A minibinder against glyoxalase

A valine on one strand of a Bradyrhizobium glyoxalase offers a partner two things at once: a backbone to hydrogen bond with and a nonpolar side chain to lean on. An 89-residue minibinder meets this site with a strand, a helix and a loop. All structures and effects on binding described here come from computational prediction, not measurement.

Target sequence: MKLNQAQITKTLSQFRAQVLAEDHPAVAQFCELFGQHTFFLDPKGLHVLELLEVPGMEAEEGEVISLADWSDADFTKLTTHQPEPTGVVVRLKDVRH

Starting binder: HRYKIKNLTREELYLLYQEANELVLKEIGTTDKDNVLMKYVIFKGYLVFRFTIDGKVYYKAYDENGNLISEEEAERLYEEYEEYKRRNR

At the start, binder Met38 and Tyr40 pair their backbones with target Val89 and Gly87. On the binder's first helix, Arg10 forms salt bridges with target Glu50 and Glu63, while Tyr14 covers target Leu52 and Val54. Every edit is made in the binder, on the best design so far, and is judged against that design.

With Lys39 to Leu, the binder is predicted to hold the target less tightly. The lysine, on the pairing strand, rests against target Gly87. The variant cannot be placed reliably, and that contact alone does not explain the loss.

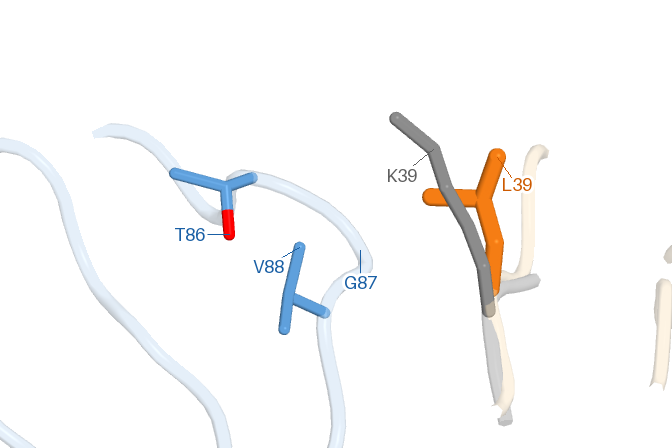
Lys39 to Leu, with the old side chain gray, the new one orange, and target Thr86, Gly87 and Val88 blue. The close-ups each come from a single predicted structure, whose polar contacts are dashed; the text goes by what most predictions agree on, which may be fewer bonds.

Asp32 to Ser, modelled against the target, leaves affinity about the same. The loop aspartate has no steady partner, and serine only grazes target Val95 and His97. The edit is not kept.

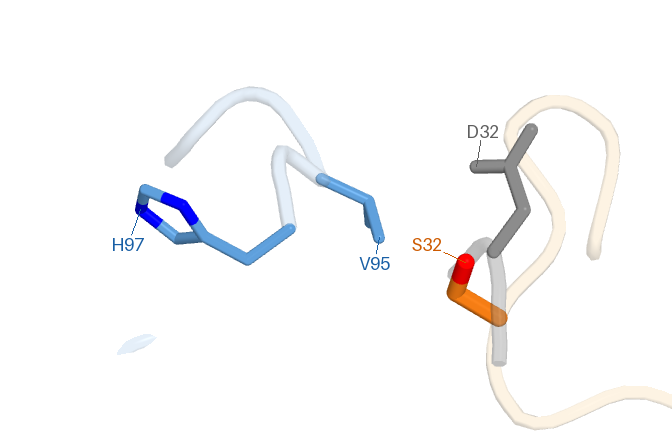
Asp32 to Ser beside target Val95 and His97.

Asp34 to His brings a predicted loss in affinity. This loop aspartate lies near the like charge of target Asp94, but it also touches target Val95 and hydrogen bonds to its backbone. Histidine yields no dependable complex, so that bond may matter more than the repulsion.

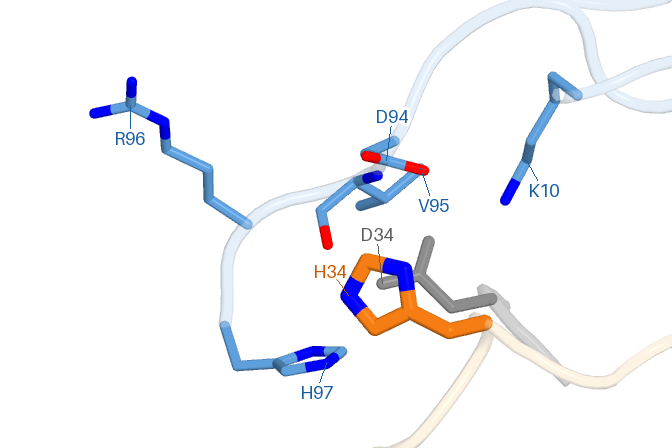
Asp34 to His, overlaid on the earlier pose, near target Asp94 and Val95.

Asp32 to Glu with Met38 to Trp is expected to hurt binding. The methionine lies against target Val89, where a bulky indole might crowd the paired strands. The new placement is uncertain, however, and the two edits cannot be separated.

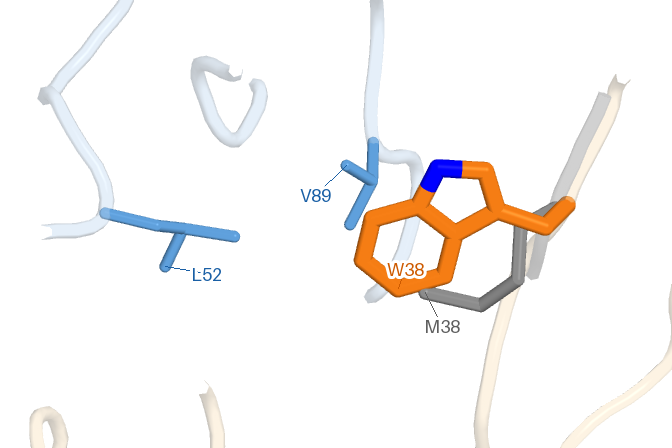
Met38 to Trp, overlaid on the earlier pose, near target Leu52 and Val89.

With Asp32 to Thr, the modelled binder holds less tightly and finds no settled position. Since serine is tolerated, threonine's branch may suit the loop poorly, but the contacts offer no explanation.

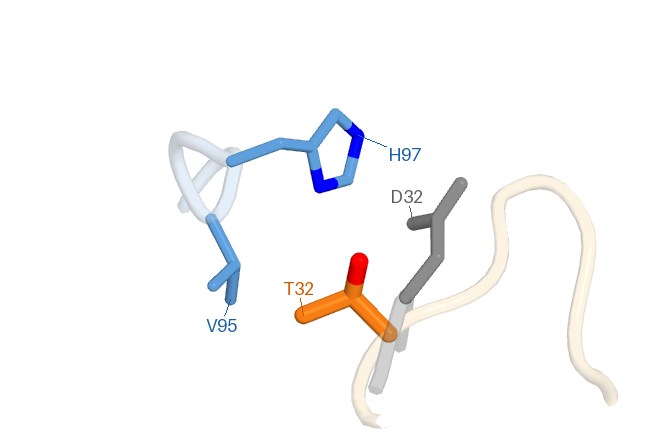
Asp32 to Thr, overlaid on the earlier pose, near target Val95 and His97.

The design combining Lys33 to Arg and Asp34 to Asn shows a computed loss in affinity. The original pair ties the loop to target Arg91, through the backbone of Lys33, and to target Val95. Both edits are conservative, yet the variant has no trustworthy placement, and either could be responsible.

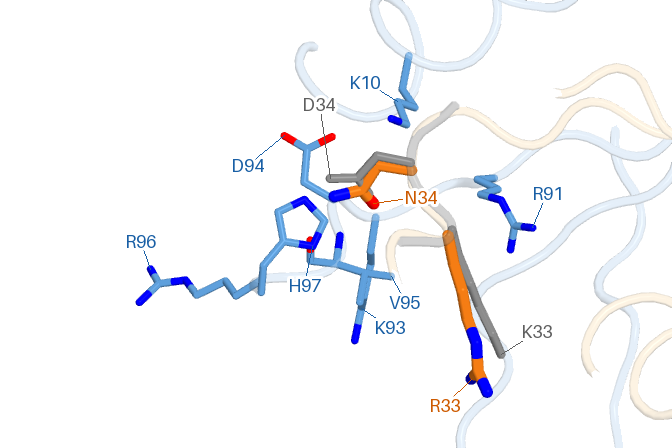
Lys33 to Arg and Asp34 to Asn, overlaid on the earlier pose, near target Arg91, Asp94 and Val95.

Glu11 to Gln together with Met38 to Val gives a large predicted gain in affinity. On the helix, Glu11 lies against target Val54 and Pro55, whereas glutamine only brushes target Glu53 and Pro55. Val38 keeps methionine's backbone bond and packing with target Val89. Elsewhere, binder Tyr17 reaches target Val89, binder Val36 meets target Arg91, and binder Arg10 trades packing against target Glu50 for a hydrogen bond to the backbone of target Leu51. Valine favors strands and may steady the pairing, while glutamine removes a negative charge near an acidic surface. Neither can be credited alone, and both are carried forward.

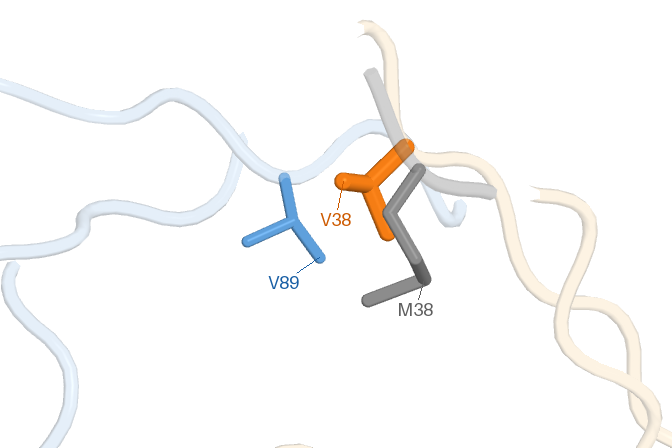
Met38 to Val beside target Val89.

Asn21 to Arg with Lys39 to Arg looks about neutral for predicted binding. On the helix, Arg21 makes fuller contact with target Arg91 than asparagine does, but brings like charges together. Arg39 retains target Val88 and gives up target Gly87. Given the earlier leucine result, position 39 may prefer a long, positive side chain. Neither edit is kept.

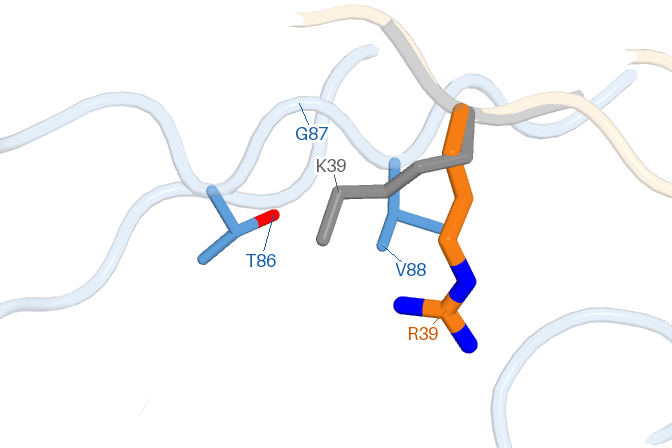
Lys39 to Arg beside target Thr86, Gly87 and Val88.

With Asp34 to Ser, the binder is predicted to bind far less tightly. In the best design so far, the aspartate nestles against target Val95. Serine gives no reliable complex, suggesting that being small and polar is not enough here.

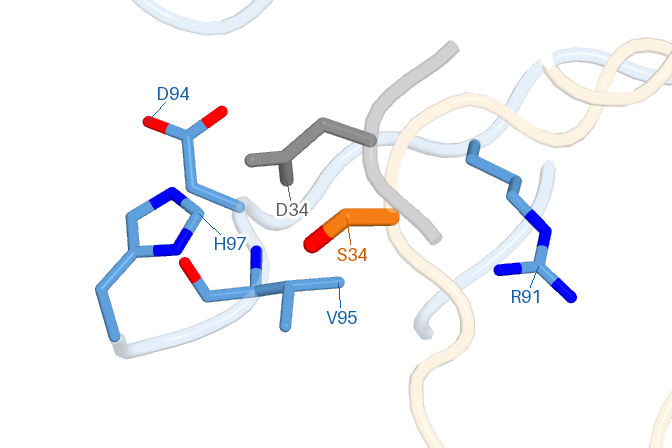
Asp34 to Ser, overlaid on the earlier pose, near target Asp94 and Val95.

Tyr14 to His with Leu37 to Tyr, modelled against the target, shows a large loss in affinity. Tyr14 spans target Leu52, Glu53 and Val54 and hydrogen bonds to target Glu61, while Leu37 reaches from the strand to target Gln14. A more polar ring at 14 or extra bulk at 37 could be the cause, but the new geometry is too uncertain to tell.

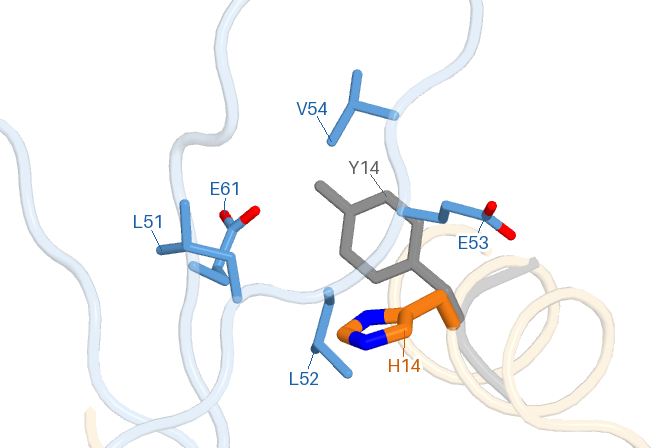
Tyr14 to His, overlaid on the earlier pose, near target Leu52, Val54 and Glu61.

Arg10 to Pro leads to a steep fall in predicted affinity, with no clear placement. Proline can supply neither arginine's salt bridge to target Glu63 nor its bond to the backbone of target Leu51, and it may also alter the helix.

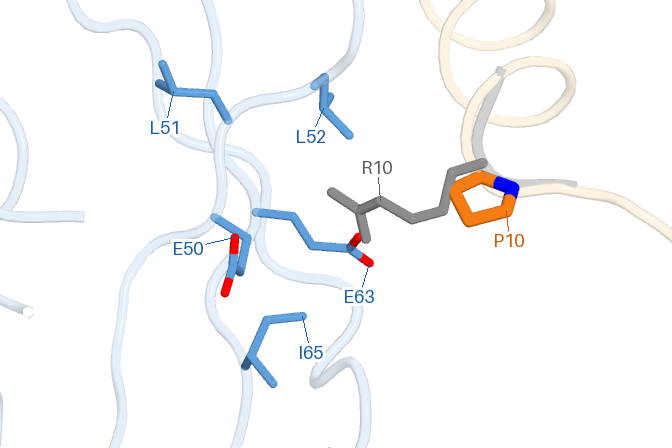
Arg10 to Pro, overlaid on the earlier pose, near target Glu50, Leu51 and Glu63.

Tyr14 to Leu is expected to help binding. Leucine gives up tyrosine's broad contact and its hydrogen bond to target Glu61, keeping only target Leu52. Binder Arg10 now settles against target Leu52 and Glu63 and bonds to the backbone of target Glu50, although binder Tyr40 loses its packing with target Glu63. A compact, helix-favoring nonpolar residue may let the helix seat better. The edit is carried forward.

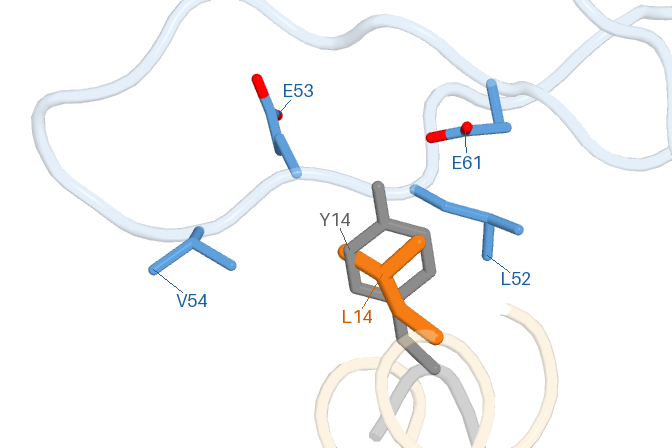
Tyr14 to Leu beside target Leu52, Glu53, Val54 and Glu61.

With Leu14 to Met and Asp32 to Gln, the modelled binder holds far less tightly. Methionine keeps target Leu52 and adds target Val54, while glutamine keeps the contact Asp32 now makes with target Val95 and adds target His97. These wider contacts do not account for the loss, which shows that touching more surface need not improve a design.

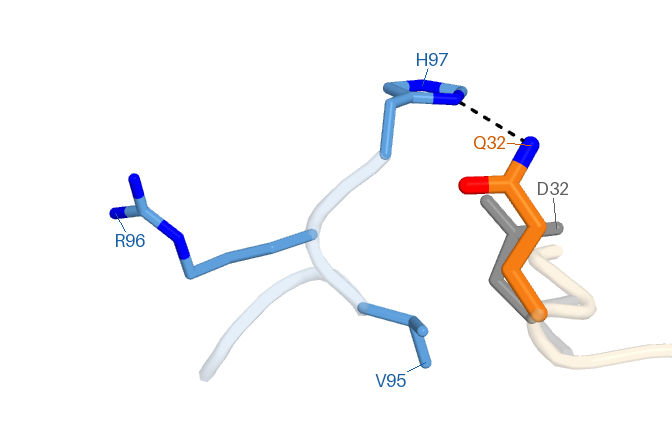
Asp32 to Gln beside target Val95, Arg96 and His97.

The Lys33 to Thr design shows a computed gain in affinity. The loop's backbone bond to target Arg91 disappears, and threonine only skims target Val95. Farther off, binder Arg10 regains a salt bridge with target Glu50 and stops packing against target Glu63. The benefit may be indirect, arising from loop shape or from removing a positive charge near target Arg91. The edit is kept.

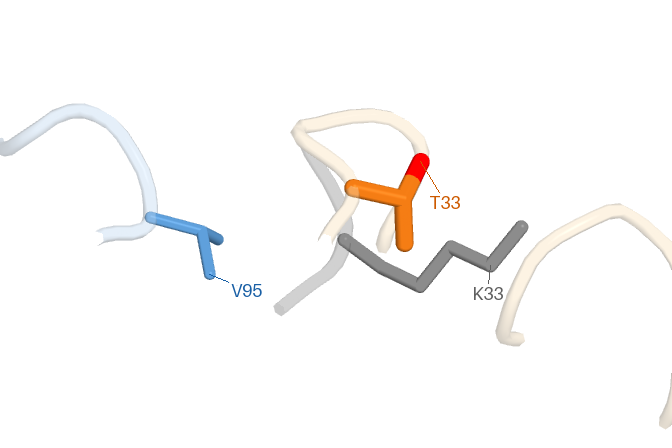
Lys33 to Thr beside target Val95.

Arg10 to Asn with Asp34 to His brings a large predicted loss and no dependable complex. Asparagine cannot replace the salt bridge to target Glu50, and histidine removes the aspartate that bonds to target Val95. Both positions have proved sensitive to single edits, so both may contribute.

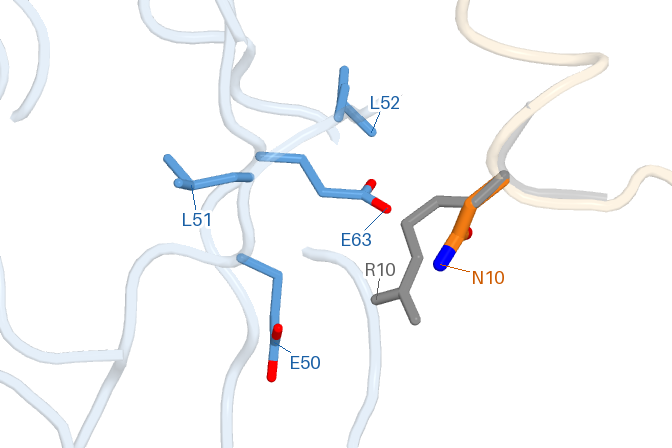
Arg10 to Asn, overlaid on the earlier pose, near target Glu50, Leu52 and Glu63.

Asp34 to Met with Val36 to His is expected to hurt binding badly. Methionine lacks the carboxylate that faces target Val95, and histidine replaces a strand-favoring residue resting on target Arg91. With the variant's position unresolved, neither edit can be singled out.

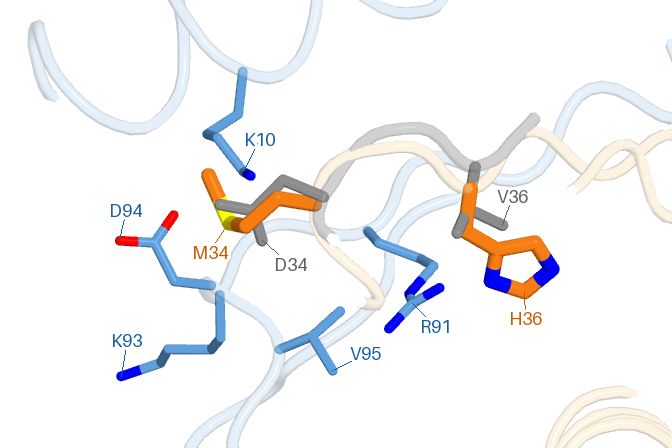
Asp34 to Met and Val36 to His, overlaid on the earlier pose, near target Arg91, Asp94 and Val95.

With Gln18 to Leu, predicted binding is far weaker and the placement becomes uncertain. This helix glutamine makes only glancing contact with target Glu61. Leucine may be unwelcome beside that charge, but so light a contact hardly explains the size of the loss.

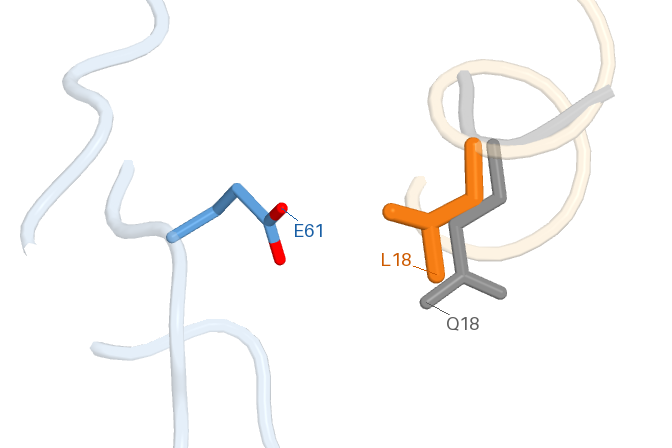
Gln18 to Leu, overlaid on the earlier pose, near target Glu61.

Asp32 to Asn with Tyr40 to Lys, modelled against the target, shows a large loss in affinity. Asp32 now lies against target Val95 and His97, while Tyr40 covers target Gly87 and Val89 and hydrogen bonds to target Glu63. Losing the ring is a plausible cause, though the edits come together and the new contacts cannot be read reliably.

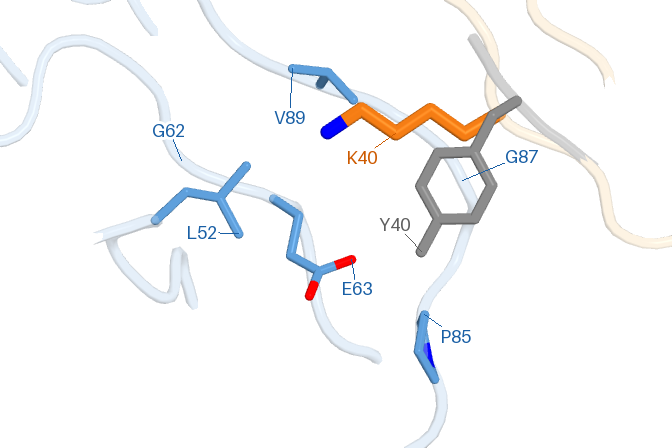
Tyr40 to Lys, overlaid on the earlier pose, near target Glu63, Gly87 and Val89.

The best design overall carries Glu11 to Gln, Tyr14 to Leu, Lys33 to Thr and Met38 to Val. It is predicted to bind far better than the start, with a confidently modelled interface.

Final binder: HRYKIKNLTRQELLLLYQEANELVLKEIGTTDTDNVLVKYVIFKGYLVFRFTIDGKVYYKAYDENGNLISEEEAERLYEEYEEYKRRNR

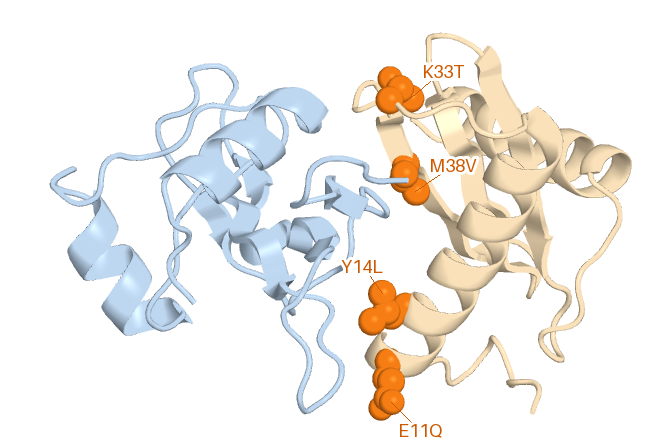
The final complex, with the target pale blue, the binder pale orange and side chains that differ from the start as orange spheres.

The predictions favor a binder whose strand pairs with target Gly87 and Val89, using a compact valine at 38 and a tyrosine at 40 that also reaches target Glu63. Beside them, binder Val36 and Leu37 meet target Arg91 and Gln14, and position 39 appears to suit lysine or arginine. On the helix, they favor arginine at 10 for the target's glutamates, leucine at 14 against target Leu52 and polar glutamine at 18, with Tyr17 resting on target Glu61 and Val89. Glutamine at 11 is supported only in company with Val38. In the loop, they favor threonine at 33 and aspartate at 34, despite nearby target Asp94. The clearest things to avoid are replacing Asp34 and placing proline at 10, threonine at 32, or leucine at 18 or 39. Larger rings at 36 to 38 also fare poorly, though only paired edits test them.